# Antibody contacts on an archaeal amidotransferase domain protein

A glutamate projects from a helix of the target into a ring of antibody side chains, some polar, some aliphatic and one positively charged. The target is an Asn/Gln amidotransferase domain-containing protein from ANME-1 cluster archaeon GoMg4, and the sequence shown may be a single domain of it. The binder is an antibody Fv. All structures and binding effects described here are predicted by computation, and none has been measured.

Target: MLLSASTRLHPQAIATVITENEAAVEDYQAGKKEALNFLGGQVMKHTRGRAEPKVVRTMLEERMRK

Starting design: VH: QVQLQESGPGLVQPSQSLSITCTVSGFSLTSNNIHWVRQSPGKGLEWLGVIFNFGLPGYNAAFISRLSISKDNSKSQVFFKMNSLQTNDTAIYFCVRISPSSVAFAYWGQGTLVTVSA VL: DVLMTQTPLSLPVSLGDQASISCRSSQTLVGSNGDTYLEWYLQKPGQSPKLLIYKVSNRASGVPDRFSGSGSGTDFTLKISRVEAADLGVYYCFQSLYKPRTFGGGTKLEIK

Computed backbone of the complex, before any changes:
Amino acid sequence: MLLSASTRLHPQAIATVITENEAAVEDYQAGKKEALNFLGGQVMKHTRGRAEPKVVRTMLEERMRK
Amino acid sequence: QVQLQESGPGLVQPSQSLSITCTVSGFSLTSNNIHWVRQSPGKGLEWLGVIFNFGLPGYNAAFISRLSISKDNSKSQVFFKMNSLQTNDTAIYFCVRISPSSVAFAYWGQGTLVTVSA
Amino acid sequence: DVLMTQTPLSLPVSLGDQASISCRSSQTLVGSNGDTYLEWYLQKPGQSPKLLIYKVSNRASGVPDRFSGSGSGTDFTLKISRVEAADLGVYYCFQSLYKPRTFGGGTKLEIK
């Protein structure tokens, strides 16, 4: 259960970070790849470091792709 | 080319809901975000919210309890709904798109005037 | 919310004059990436706002080089080197770093 929680996708944290950081999201969509690192850092803060950085990056990319 | 056009009711009575449709052409809602801005005598220009290409809306906290933004990608339409209107909600309402090069509001609709009056 | 304060509220000029418009923000507009999220818009009577300047000093497509933006942190200036009739209207500064994004109150550029 605890390992499952730490590897969970954190979809609410992803959505919250996206809607709280529209400028960075729009920078990323315009091709500024460094904005993804910033957004990832915000998700890590939101989850108090419990999210997996690689999973967060993948989820952000996937959520914003479509 | 790139065009946005708002269509709204014109006149609304206090306490009623406002529905505005933004119809877009020259670009796809699957690859572009749409922002909403209004202009009123009392508050000037105000940002109200955004709907991202991927479907999440973001709202100005002052409006979040009564504002809903949604879209239909296949119809090239964005829907703005605001409940519980009062006279100070009288404003011109705009839908707006950013330009990728500037990441700023380069494309505006002509705006639609909404008057809230008894 | 970030307060955007413009001065002056009204700026009467003669055609050909230089005009200077000030915008101050209640918080720094420098983001963590080092960019500064300050924009300028012109609204002519009966029209929608039109983007002039983004990220402090970059002119939008089609904006003549007599428009220039400058400033840093919380203090920003828009200059128009030779005012033409087409430049008359209301100028707004705008910050896009903090939610909600906020506009200044406007500066009306008008003929003396």

Numbering runs sequentially along each chain. Antibody residues are labelled heavy or light, and all others belong to the target. Each variant is made from the best design so far, called the parent, and compared with it.

The glutamate is Glu26. In the starting design it forms hydrogen bonds with heavy Asn33 and heavy His35, makes a salt bridge with light Arg101, and rests against heavy Ile98 and heavy Val103. CDR-H2 covers a largely nonpolar patch around Ile18 and Val25, while CDR-L1 faces Asp27, Lys32 and Phe38.

## CDR-H3 and the surroundings of Glu26

With serine in place of heavy Phe54 and phenylalanine in place of heavy Ile98, the predicted effect on binding is unfavorable. Heavy Phe54 lies against Ile18, Val25, Arg63 and Met64, whereas serine only grazes Arg63. The new ring at heavy 98 still meets Glu26. Hydrogen bonds appear from heavy Asn53 to the Arg65 backbone and from light Asn33 to Asp27, but they seem not to repay the lost nonpolar contact. The starting design remains the parent.

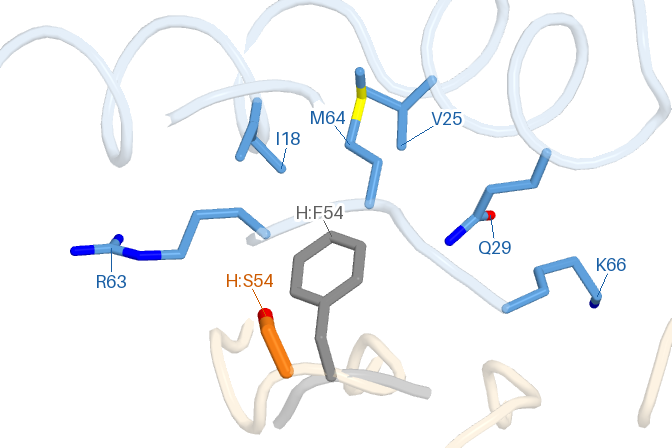
Serine in place of heavy Phe54 near Ile18, Val25, Arg63 and Met64, with the old side chain gray, the new one orange and target residues blue. Throughout, dashed lines are the polar contacts of just the one model drawn; the text follows the consensus of the predictions, so the two can differ.

A variant with proline in place of heavy Ile98 and glycine in place of heavy Ser101 is predicted to bind far worse than the parent. Proline keeps the contact with Glu26, and glycine brushes Ala30 where serine had no stable partner, so the contacts do not explain the drop. Both replacements alter backbone flexibility and might reshape CDR-H3.

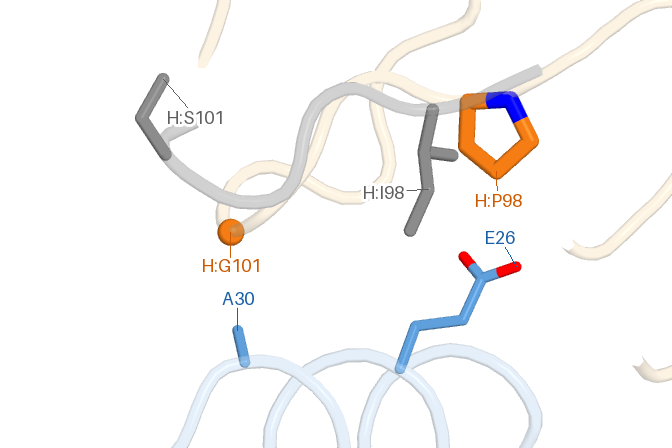
Proline in place of heavy Ile98 and glycine in place of heavy Ser101, with Glu26 and Ala30.

Leucine in place of heavy Ile98, together with asparagine in place of light Asp35, leaves the modelled hold on the target much looser. Leucine sits against Glu26 as isoleucine does. The clearer change is at light 35, where the salt bridge to Lys32 gives way to faint contact with Asp27 and Lys32. Losing that charge pair is a plausible cost, though the different branching of leucine may also matter.

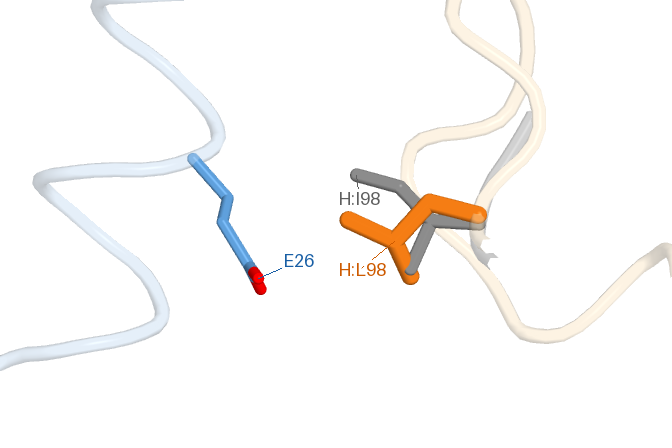
Leucine in place of heavy Ile98, beside Glu26.

For threonine in place of both heavy Val103 and light Asp35, predicted affinity falls. Threonine is close to valine in shape and keeps its contact with Glu26. At light 35 it makes no lasting contact with the target, so the Lys32 salt bridge is again lost, while heavy Asn53 gains a hydrogen bond to the Arg65 backbone. Both variants that remove this aspartate fare worse, which suggests that its charge is useful, although neither tests it alone.

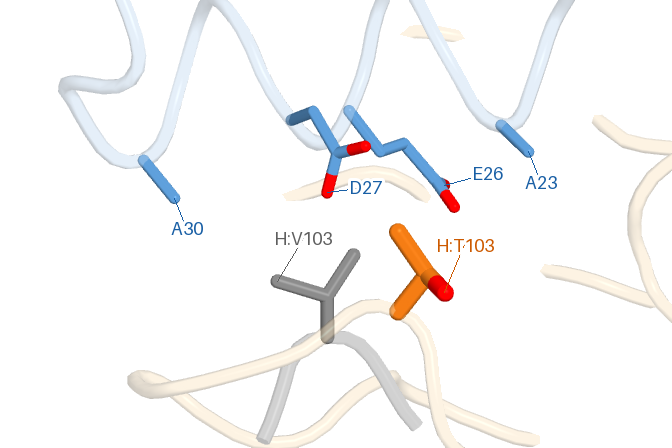
Threonine in place of heavy Val103, with Ala23, Glu26, Asp27 and Ala30.

## The acidic pair Glu26 and Asp27

With tyrosine in place of light Ser32 and glycine in place of light Arg101, the computed verdict is neutral. The serine contacts only Phe38, but tyrosine spreads over Ala24, Glu34, Ala35 and Phe38 and forms a hydrogen bond with Asp27. Glycine gives up the salt bridge to Glu26. Elsewhere, heavy Asn53 reaches the Arg65 backbone and heavy Phe54 slips off Val25. Gains and losses may cancel, so the tie does not show that the arginine is dispensable. The parent is unchanged.

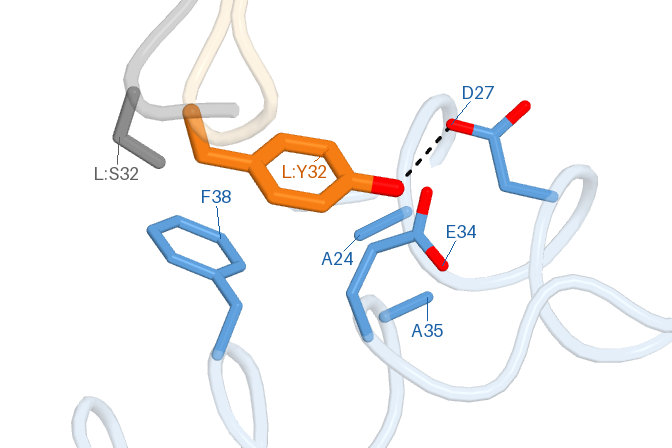
Tyrosine in place of light Ser32, with Ala24, Asp27, Glu34, Ala35 and Phe38.

The variant with arginine in place of heavy Val103 and methionine in place of light Tyr37 is predicted to bind better. Valine touches only Glu26. The longer arginine lies along Ala23, Glu26 and Asp27, forms salt bridges with both acids and donates a hydrogen bond to the Ala23 backbone. Methionine does not keep the tyrosine's hydrogen bond or packing with Asp27, and heavy Phe54 loses contact with Arg63. A positive charge between neighboring carboxylates is the likely source of the gain, though methionine may help by making room. Both replacements pass into the new parent.

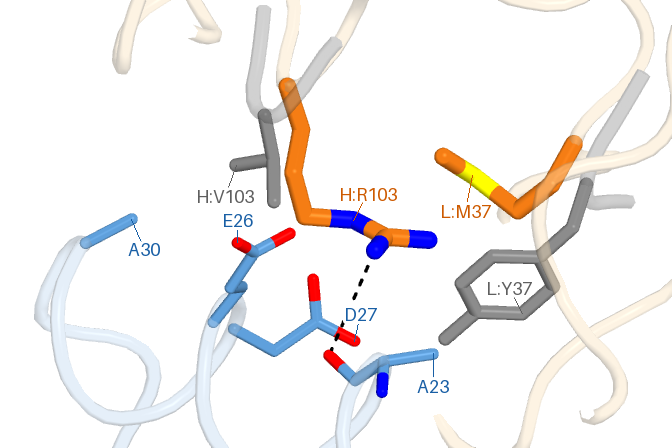
Arginine in place of heavy Val103 and methionine in place of light Tyr37, with Ala23, Glu26, Asp27 and Ala30.

Serine in place of heavy Gly58, with valine back in place of heavy Arg103, leaves the predicted hold about as it was. Valine retains only the packing on Glu26. Serine, however, turns a marginal contact with Thr19 into packing and a hydrogen bond to its backbone. Heavy Val50 also settles against Glu22, and light Arg101 against Ala23. These additions may offset the missing salt bridges, so the arginine appears to be one of several workable arrangements. The parent keeps heavy Gly58 and heavy Arg103.

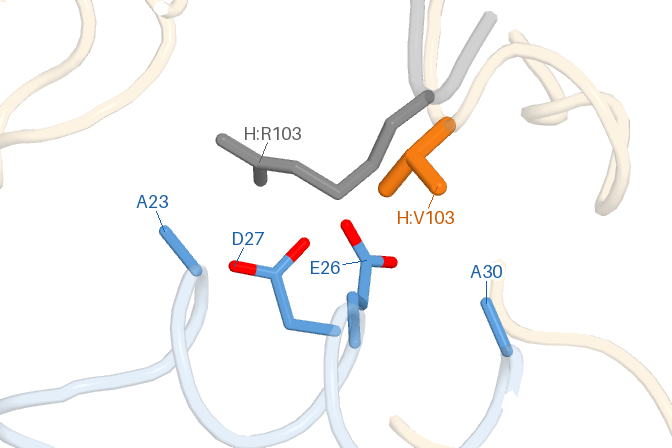
Valine in place of heavy Arg103, with Ala23, Glu26, Asp27 and Ala30.

## Along the helix from Ala15 to Gln29

For arginine in place of heavy Asn33 and glutamine in place of heavy Leu56, expected affinity falls sharply. In the parent, the asparagine forms hydrogen bonds with Glu26 and Gln29, and the leucine covers the surface around Ala15, Ile18 and Thr19. The variant has no reliably modelled binding position, so its contacts cannot be read. Arginine may be too long for this spot despite its complementary charge, and glutamine puts a polar group on a mostly nonpolar patch.

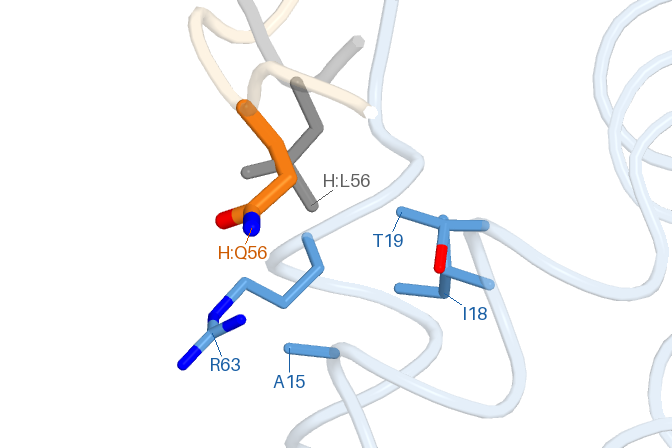
Glutamine in place of heavy Leu56, with Ala15, Ile18, Thr19 and Arg63.

With tyrosine in place of heavy Asn33 and leucine in place of light Ser96, the prediction is strongly unfavorable. Here too, the antibody cannot be placed on the target with confidence. Light Ser96 only skims Ala23 in the parent, and leucine could crowd it. Both variants with a larger residue at heavy 33 fare badly, which hints that this position needs a compact hydrogen-bonding group, but each carries a second suspect.

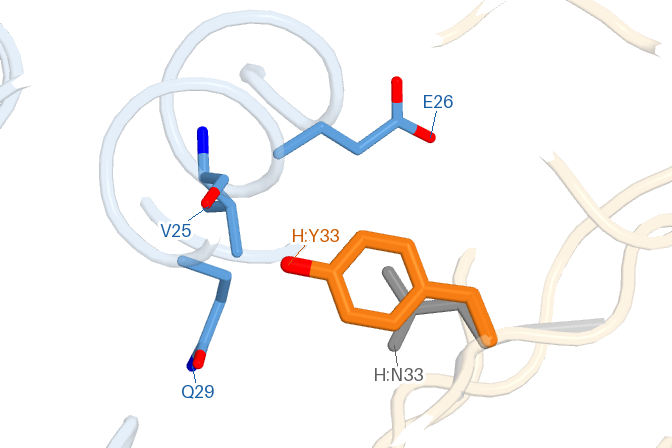
Tyrosine in place of heavy Asn33, with Val25, Glu26 and Gln29.

A variant carrying threonine in place of heavy Arg103 and arginine in place of light Lys99 is computed to bind far worse. Threonine touches Glu26 but loses both salt bridges and the contacts with Ala23. At light 99, arginine preserves the charge and the packing on Glu20 and Glu22, while the backbone hydrogen bond moves from Thr19 to Glu20. Heavy His35 gains packing on Glu26, and heavy Val50 on Glu22. The lost charge at heavy 103 is the likelier cause, here without a heavy Ser58 that might compensate.

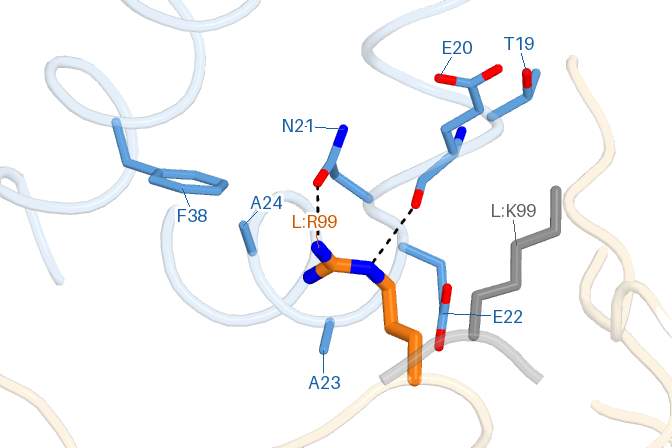
Arginine in place of light Lys99, with Thr19 through Ala24 and Phe38.

Alanine in place of heavy Ile98, with asparagine in place of light Ser32, loosens the predicted hold. Asparagine meets Phe38 just as serine does, but alanine no longer reaches Glu26. Heavy Asn33 and heavy His35 both lose their hydrogen bonds to that glutamate, and heavy Phe52 comes off Ile18. The isoleucine may therefore help seat Glu26 among its polar partners. The parent stands.

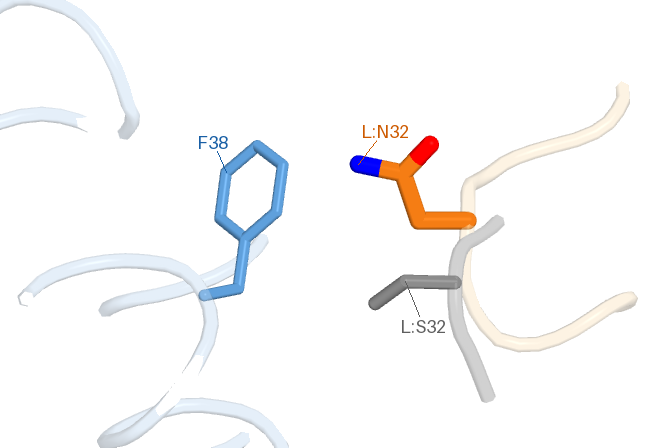
Asparagine in place of light Ser32, beside Phe38.

## The CDR-H2 and CDR-L1 flanks

For tyrosine in place of heavy Val50 and valine in place of light Asn33, predicted affinity rises. Heavy Val50 is barely within reach of Glu22 and Glu26, whereas tyrosine lies against Glu22 and extends its hydroxyl to the Thr19 backbone. On the other flank, light Asn33 contacts Glu34 alone, and valine adds Asp27 and Ala35. Both positions seem to fill space better, and their shares of the gain cannot be separated. This variant becomes the parent.

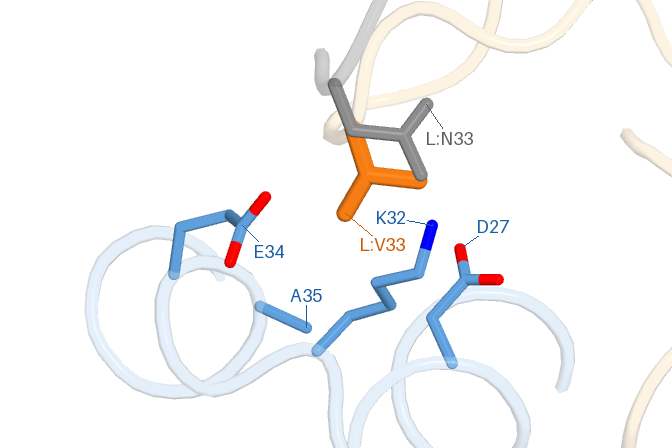
Valine in place of light Asn33, with Asp27, Lys32, Glu34 and Ala35.

With isoleucine in place of heavy Thr30 and leucine in place of heavy Phe52, the modelled verdict is unfavorable. The threonine has only a glancing contact with Lys66, and isoleucine has no stable one. Heavy Phe52 presses on Ile18, Glu22 and Val25, all of which leucine merely brushes, and light Lys99 also loses its packing on Glu22. Nonpolar character alone is probably insufficient at heavy 52, where the ring supplies reach and a broad face.

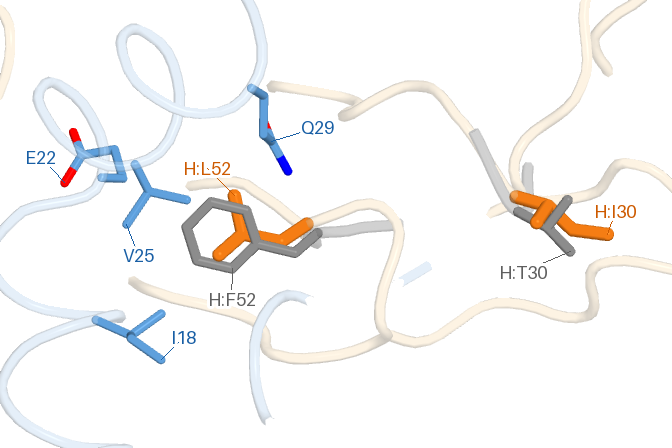
Leucine in place of heavy Phe52 and isoleucine in place of heavy Thr30, with Ile18, Glu22, Val25 and Gln29.

The variant with phenylalanine in place of both heavy Tyr50 and light Ser32 is predicted to bind about as well as the parent. At heavy 50 the ring rests on Thr19 and Glu22 but cannot make the backbone hydrogen bond. At light 32 it extends the contact from Phe38 to Ala24, Asp27 and Ala35. As with tyrosine there, broader packing accompanies a polar loss elsewhere, and the two may balance. Neither replacement is carried forward.

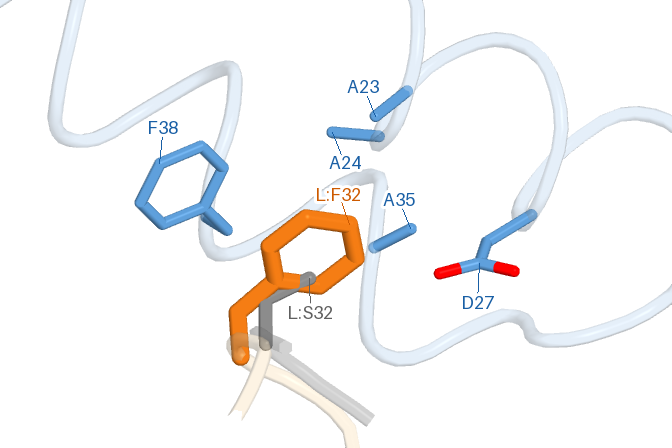
Phenylalanine in place of light Ser32, with Ala23, Ala24, Asp27, Ala35 and Phe38.

Threonine in place of heavy Arg103, with asparagine back in place of light Val33, leaves the computed hold far looser. Threonine touches Glu26 and Asp27 but cannot pair with their charges, and it misses Ala23. Asparagine trades the valine's packing on Asp27, Glu34 and Ala35 for a hydrogen bond to Asp27. Heavy Phe54 regains Arg63, while light Lys99 loses Glu22. The lost salt bridges and lost packing probably both contribute, and the parent is retained.

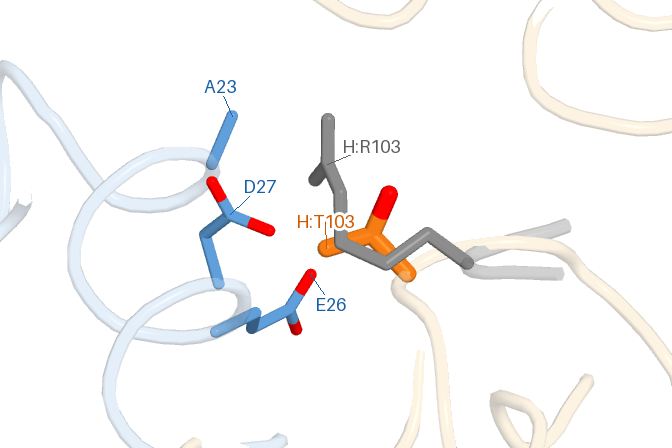
Threonine in place of heavy Arg103, with Ala23, Glu26 and Asp27.

## The interface as a whole

The best design carries heavy Tyr50, heavy Arg103, light Val33 and light Met37. It is predicted to bind far better than the starting design, and its interface is modelled with confidence.

Final design: VH: QVQLQESGPGLVQPSQSLSITCTVSGFSLTSNNIHWVRQSPGKGLEWLGYIFNFGLPGYNAAFISRLSISKDNSKSQVFFKMNSLQTNDTAIYFCVRISPSSRAFAYWGQGTLVTVSA VL: DVLMTQTPLSLPVSLGDQASISCRSSQTLVGSVGDTMLEWYLQKPGQSPKLLIYKVSNRASGVPDRFSGSGSGTDFTLKISRVEAADLGVYYCFQSLYKPRTFGGGTKLEIK

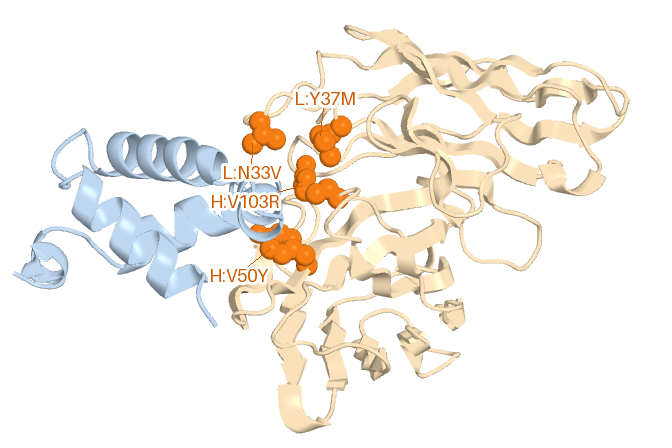
The whole final complex, with the target pale blue, the binder pale orange and side chains that differ from the start as orange spheres.

The predictions favor positive charge at the target's acidic center, with heavy Arg103 pairing with Glu26 and Asp27, and light Arg101 with Glu22 and Glu26. Around Glu26 they favor keeping the compact hydrogen-bonding side chains of heavy Asn33 and heavy His35, supported by heavy Ile98. Every variant that replaces that isoleucine fares worse, though each also has another change.

The patch around Ile18 and Val25 appears to want aromatic rings at heavy 52 and 54, with leucine at heavy 56 reaching toward Ala15. The Thr19 backbone accepts hydrogen bonds from heavy Tyr50 and light Lys99. On the CDR-L1 side, the models favor a small nonpolar residue at light 33 and an acid at light 35 opposite Lys32. A ring at light 32 and serine at heavy 58 add contacts, but appear only in variants that tie with their parents.

The predictions argue against bulky residues at heavy 33, smaller or polar residues over the nonpolar patch, threonine at heavy 103 and removal of the charge at light 35. Because every replacement is tested alongside another, these preferences remain inferences about the individual positions.